Researcher: A lone aspartate sits among the phenylalanines of this site on a bacterial cytokinin riboside 5'-monophosphate phosphoribohydrolase.

The target is: MSAVAVYCGSNMGNEPAYAAGAATLGGVMAERGIRLVYGGGEVGLMGVLADAVTGNGGRAFGVITRALEAKEVAHRGIAELQVVATMHERKAVMADAADAFIMLPGGFGTFDEFFEVLTWTQLGIHAKPCGILDVGGYFDPLRAMLDGAVAAGFVRQAHLDMIIVDDDPGRLLDRLAAWTPVTVGKWLDRADR

The starting 63-residue minibinder is: HKFSKKEIVKMMLFKAYMWMAKLIEEEYLLYLNGDDDGLGIDEEEYEDKMSRLFELFEKKVNS

Computed backbone of the complex, before any changes:
């Protein structure tokens, strides 16, 4: 696992744990030589994450739209920044550059990006693992809904197991690196064990 | 505009709901395409699961 895309907010959020988690994740990624792929902004949790990577000697690849350069303050202190025309291109370039995906706390754009790449893994479009760094209880409502859907029999546990959830950045990265696809490839392989 | 905490949770749960709905739809498509492998569901089960998943979503959003 050489590069990980991280989807997170352009704001700090309302809990110190969000920034602390982003900083720890960035530090561990740098220590392990894992390239950060992210939205390219200097603001909020994006900035905390990227600064932790670069400040610990790691590499960051940012992808930002021309329209968002001013609002997210394009990060000029990272090794590589690519400016694209559309959000669709931003999502595609980030996904292509990464071997795995992590969601941190964020807003609607963060959720949209994460569930899109999760759908791609579910459909077998790529064999790339998806994880959530569960900091500060931010994702508690999501976990409750997913667990409820499985308990009620609407969704199979095997589909939920496609999302790796952990509150420890190092352990999350270890679990992503060890992830083996049970539904990877053609639809015909989804039923294997 | 900034979104309230409740609005952010609603957005999060809506995206999760949409993702789970797609899982159920894919099981129905397996049935329709004859590529079932024991994972497909028929139209009656599809409609039941979709309706009940939406009810779960509403319950979680309103809790």
């Amino acid at each position: 696992m050489s590069a990980v895309a991280v989807y997170c907010g352009s704001n700090m959020g309302n809990e110190p744990a969000y920034a602390a988690g982003a900083a720890t994740l960035g530090g561990v990624m740098a220590e392990r030589g894992i390239r950060l792929v992210y939205g390219g902004g200097e603001v909020g949790l994006m900035g905390v994450l990227a600064d932790a990577v670069t400040g610990n000697g790691g590499r960051a690849f940012g992808v930002i739209t021309r329209a968002l350069e001013a609002k997210e303050v394009a990060h000029r202190g990272i090794a590589e920044l690519q400016v694209v025309a559309t959000m669709h291109e931003r999502k595609a370039v980030m996904a292509d550059a990464a071997d795995a995906f992590i969601m941190l706390p964020g807003g609607f754009g963060t959720f949209d990006e994460f569930f899109e790449v999760l759908t791609w893994t579910q459909l077998g479009i790529h064999a790339k693992p998806c994880g959530i760094l569960d900091v500060g209880g931010y994702f508690d409502p999501l976990r409750a809904m997913l667990d409820g859907a499985v308990a009620a029999g609407f969704v199979r546990q095997a589909h939920l197991d496609m999302i790796i959830v952990d509150d420890d950045p190092g352990r999350l990265l270890d679990r992503l690196a060890a992830w083996t696809p049970v539904t990877v490839g053609k639809w015909l392989d989804r039923a294997d064990r | 505009h900034k979104f309230s905490k409740k609005e952010i949770v609603k957005m999060m749960l809506f995206k999760a709901y949409m993702w789970m709905a797609k899982l159920i739809e894919e099981e129905y498509l397996l049935y329709l395409n004859g590529d079932d492998d024991g994972l497909g569901i028929d139209e009656e089960e599809y409609e039941d699961k979709m309706s009940r998943l939406f009810e779960l979503f509403e319950k979680k959003v309103n809790s």

Modeller: That is the target's D112. Residues numbered above 100 are the target's, and the rest are the binder's. All structures and binding effects here are predicted, not measured.

Researcher: L23, in the binder's first helix, touches Q122 and H159. Does L23N leave predicted affinity intact?

Modeller: No, it drops. Asparagine keeps both neighbours and hydrogen-bonds to Q122, while E27 reaches R156, but that probably cannot replace leucine's nonpolar surface.

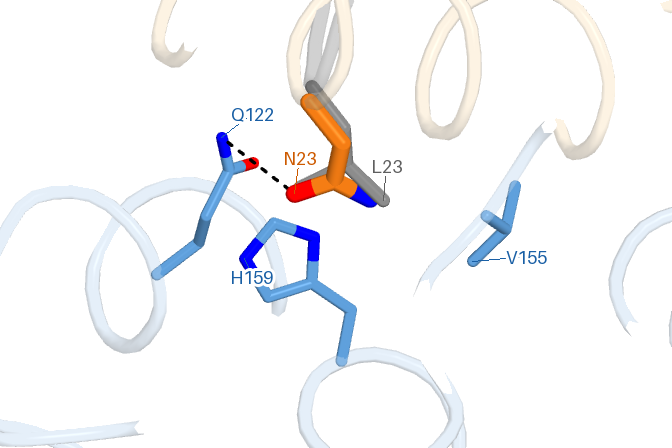
L23N beside Q122, V155 and H159, with the old side chain gray, the new one orange and target residues blue. In every panel, a dashed line is a polar contact in that particular model; the text follows the consensus of the predictions, so the two can differ.

Researcher: Is predicted binding diminished with L23K at that same spot?

Modeller: Yes, greatly. Lysine still meets Q122 and H159, and E27 hydrogen-bonds to H159, but W19 loses T119 and E26 loses L123. A charge here seems to unsettle the surrounding packing.

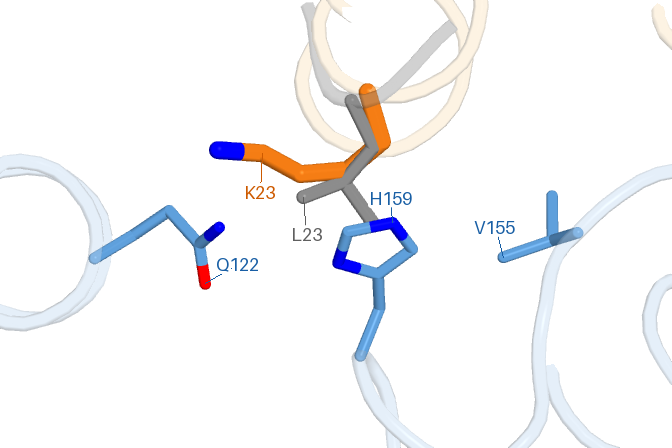
L23K with Q122, V155 and H159.

Researcher: K15, in the first helix, salt-bridges D112 and touches F108, F111 and F115. Is K15E a predicted upgrade or downgrade?

Modeller: Neither; a sideways move. Glutamate keeps F111 and F115 but puts like charge near D112. The salt bridge appears dispensable.

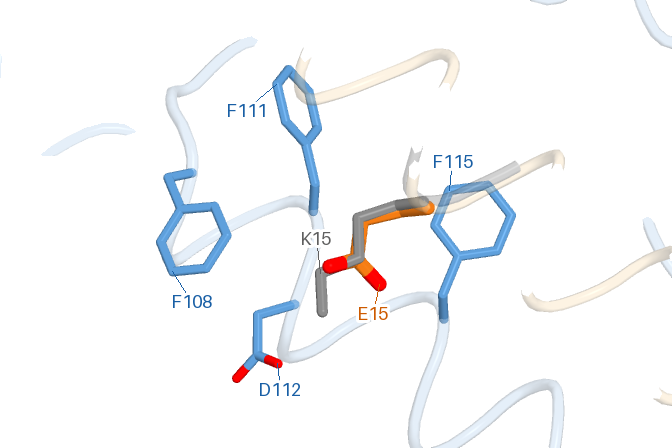
K15E with F108, F111, D112 and F115.

Researcher: D37, in the loop, has no steady target contact. Would D37M be expected to lose grip?

Modeller: No, its predicted grip stays about the same. Methionine reaches R190, a contact that may be too peripheral to matter.

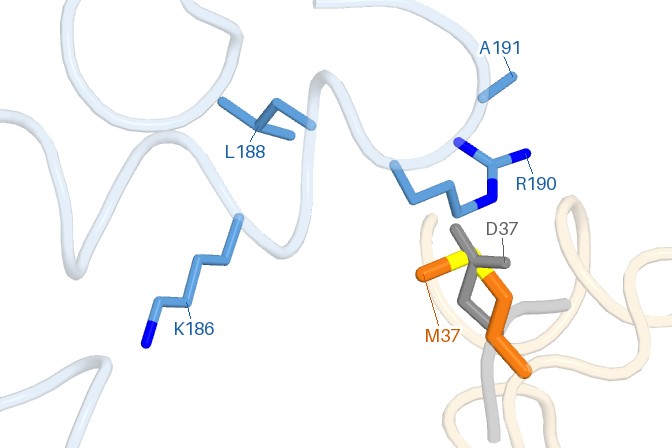
D37M with K186, L188, R190 and A191.

Researcher: Suppose I say D37Q, at that same loop position, would impair recognition. True?

Modeller: Not true; predicted recognition stays steady. Glutamine only grazes R193, again suggesting a tolerant position.

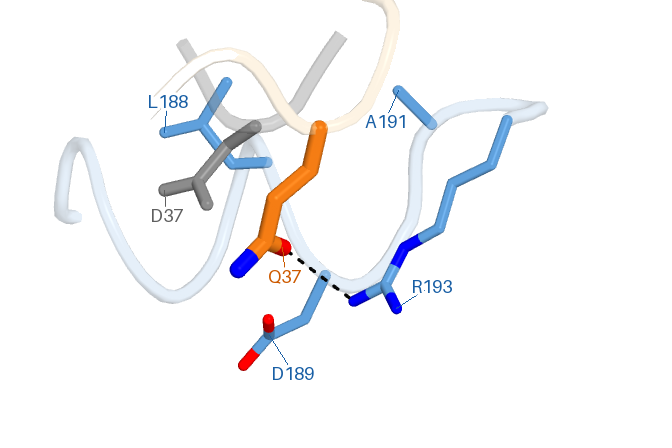
D37Q with L188, D189, A191 and R193.

Researcher: In the first helix, W19 nestles among F115, L118, T119, L146, L160 and I163, and E26 touches L123. Does W19E/E26K leave predicted affinity intact?

Modeller: No, it drops sharply, and the binder cannot be placed reliably. Putting a charge in tryptophan's hydrophobic pocket is the likely cause, though the mutations are not separated.

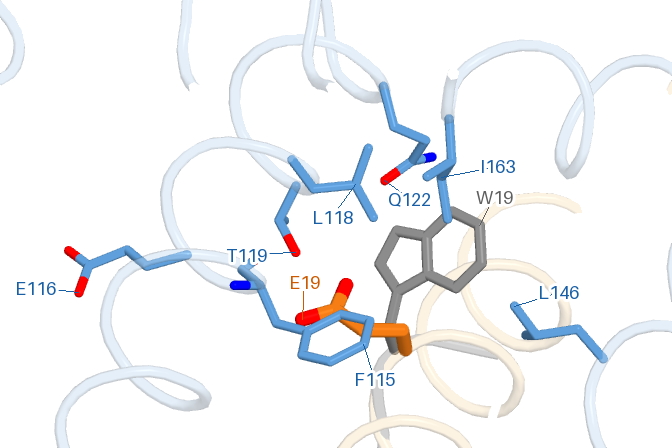
W19E, laid onto the parent's pose, with F115, E116, L118, T119, Q122, L146 and I163.

Researcher: V9, early in that helix, rests against P141. Is predicted binding diminished with V9A?

Modeller: Yes, greatly. Alanine still touches P141, M12 shifts from Y138 to P141, and D37 salt-bridges K186. Valine's bulk may seat the helix, but the contacts hardly explain so large a loss.

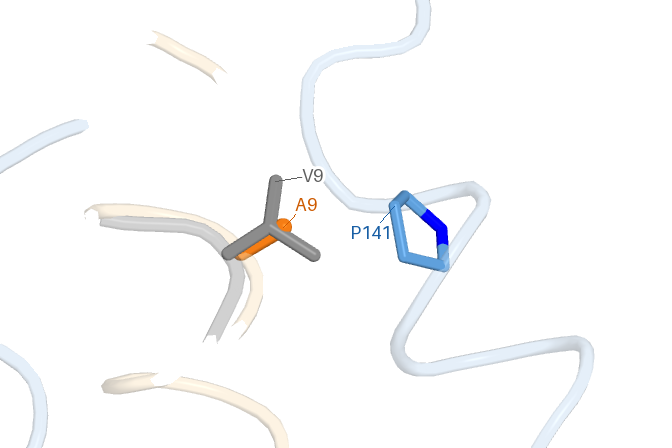
V9A with P141.

Researcher: K22 brushes T119, next to L23 on Q122 and H159. Is K22S/L23I a predicted upgrade or downgrade?

Modeller: An upgrade, and it becomes the parent sequence. S22 and E26 hydrogen-bond to Q122, and I23 adds V155. E26 loses L123, and M12 trades Y138 for P141. Hydrophobic packing beside polar partners for Q122 plausibly helps, but neither mutation can take sole credit.

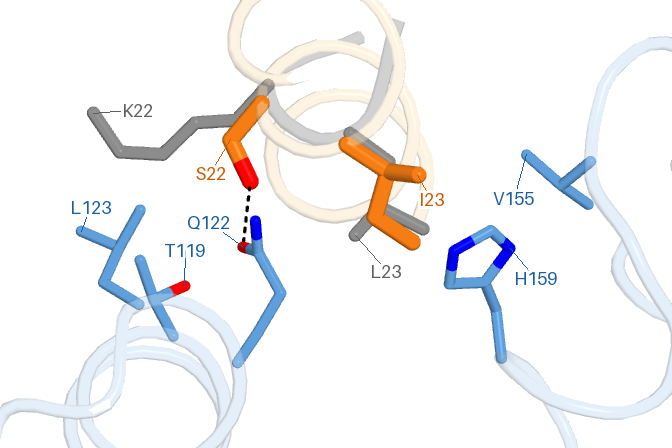
K22S/L23I with T119, Q122, L123, V155 and H159.

Researcher: M11, in the first helix, lies against F108 and F111. Would M11E be expected to lose grip?

Modeller: No, its predicted grip tightens, so the parent sequence takes this mutation. Glutamate keeps both contacts, and F3 takes over from K15 against F108. Perhaps its carbon stem covers the rings while its charge faces water.

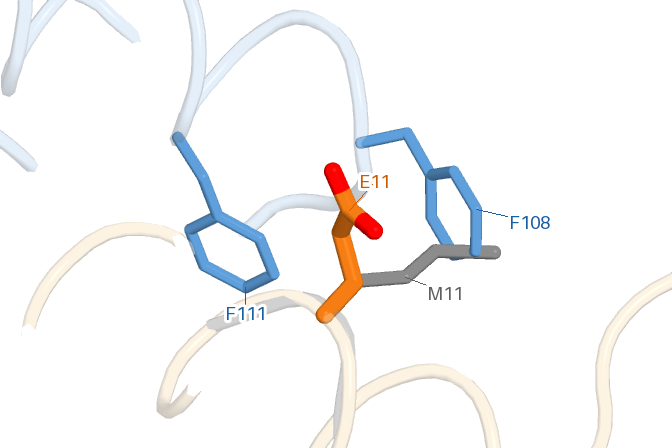
M11E with F108 and F111.

Researcher: K60, in the second helix, touches M145. K60S would impair recognition: true?

Modeller: Not true; predicted recognition improves, and S60 joins the parent sequence. Serine still meets M145, while K49 loses F154. A small residue may fit more easily, though the contacts leave the gain unexplained.

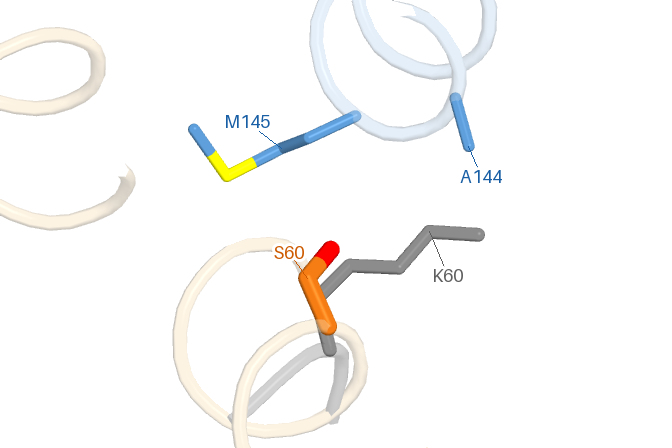
K60S with A144 and M145.

Researcher: S22 now hydrogen-bonds to Q122. Does S22T leave predicted affinity intact?

Modeller: Yes, essentially intact, and the parent sequence stands. Threonine only skims T119 and Q122, so that hydrogen bond seems optional.

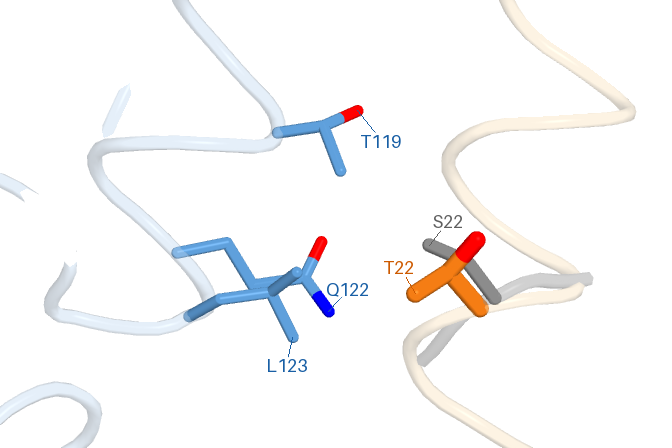
S22T with T119, Q122 and L123.

Researcher: A16, midway along the first helix, touches F115. Is predicted binding diminished with A16G?

Modeller: No, it is about the same. Glycine lightly brushes F115, L142 and M145, and M12 gains P141. Alanine's methyl apparently contributes little.

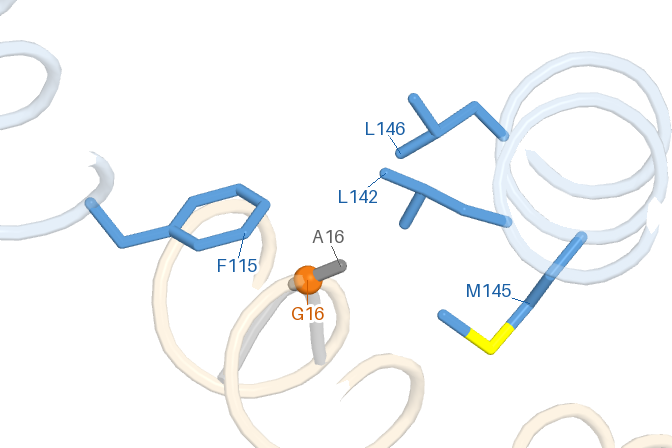
A16G with F115, L142, M145 and L146.

Researcher: D36, in the loop, just grazes R190. Is D36V a predicted upgrade or downgrade?

Modeller: Neither. Valine finds no steady partner, so there was probably little to lose.

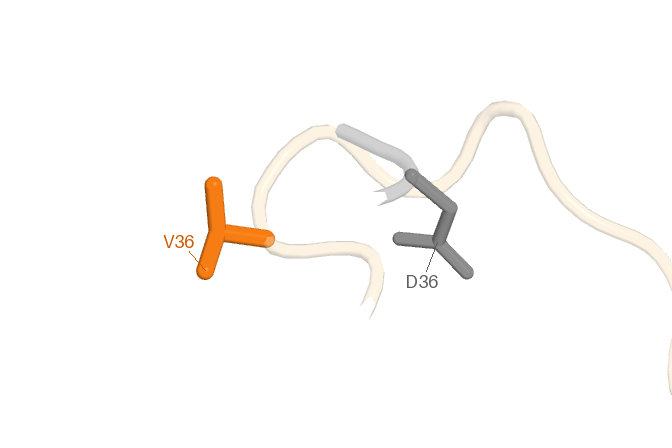
D36V, with the old binder laid onto the new pose and no target residue close enough to draw.

Researcher: M12 fits among F111, F139 and L142, and S22 bonds to Q122. Would M12W/S22Q be expected to lose grip?

Modeller: Yes, its predicted grip loosens drastically, with no dependable binding arrangement. Tryptophan may overfill methionine's pocket, but the longer glutamine could also be responsible.

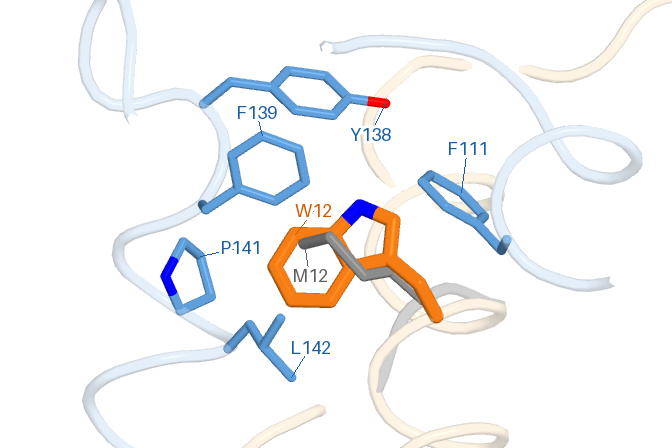
M12W with F111, Y138, F139, P141 and L142.

Researcher: K15 still pairs with D112 and touches F111 and F115. K15R would impair recognition: true?

Modeller: Not true; predicted recognition stays steady. Arginine keeps those contacts and the salt bridge. Since glutamate was also tolerated, the stem against the rings may matter more than the charge.

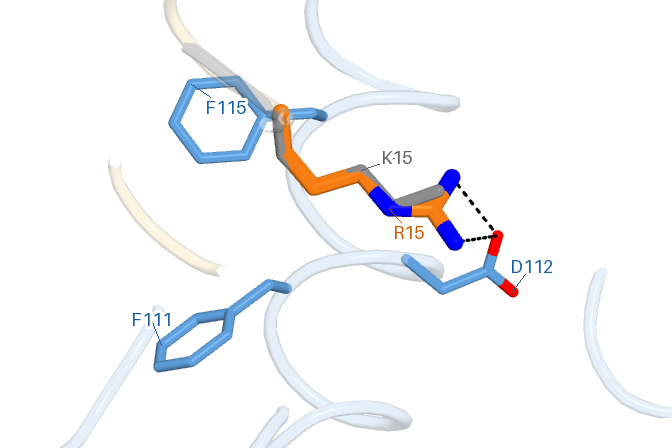
K15R with F111, D112 and F115.

Researcher: D35, in the loop, has no steady contact, while L53, in the second helix, leans on F154. Does D35K/L53D leave predicted affinity intact?

Modeller: No, it falls steeply, and the binder's placement becomes uncertain. Aspartate could spoil the contact with F154 or destabilize the helix, although D35K's share is unknown.

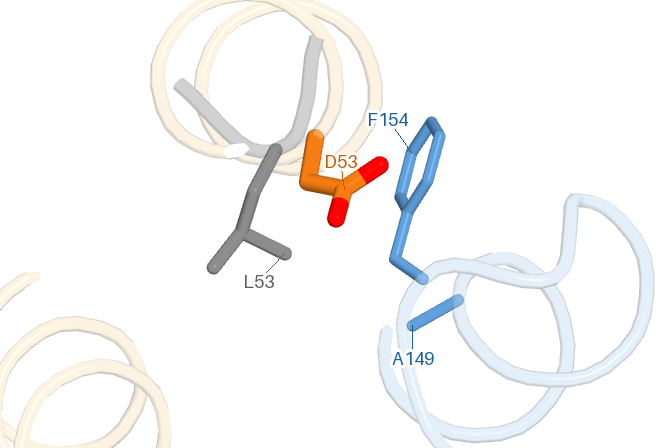
L53D, laid onto the parent's pose, with A149 and F154.

Researcher: Which design comes out best, and what does this target want?

Modeller: The best carries M11E/K22S/L23I/K60S and is predicted to bind far better than the start.

Its sequence is: HKFSKKEIVKEMLFKAYMWMASIIEEEYLLYLNGDDDGLGIDEEEYEDKMSRLFELFEKSVNS

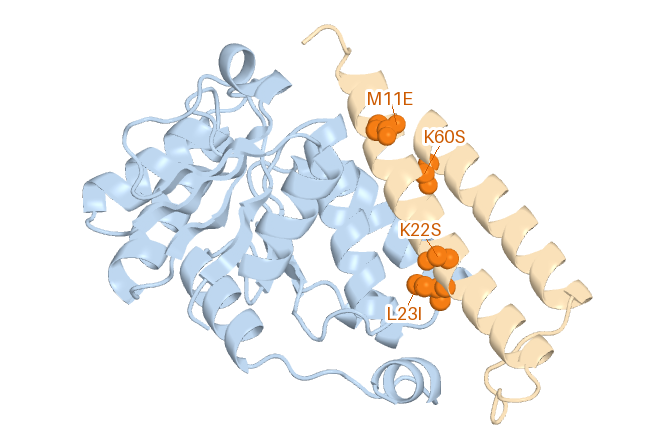
The final complex, target pale blue and binder pale orange, with side chains that differ from the start as orange spheres.

Modeller: The predictions favor a largely hydrophobic first helix: valine at 9 against P141, methionine at 12 among F111, F139 and L142, tryptophan at 19 beside F115 and L118, and a branched nonpolar residue at 23 by V155 and H159. L13 and M20 cover the area around M145, and the second helix adds L53, L56 and F57 along F154, A149 and M145.

Around that core, they favor glutamate at 11, serine at 60 and a small polar residue at 22. Position 15 accepts either charge opposite D112, 16 tolerates glycine, and the mutations at 36 and 37 change little. They argue against alanine at 9 and asparagine or lysine at 23. Acidic residues at 19 or 53 and extra bulk at 12 also look risky, though that evidence comes only from paired mutations.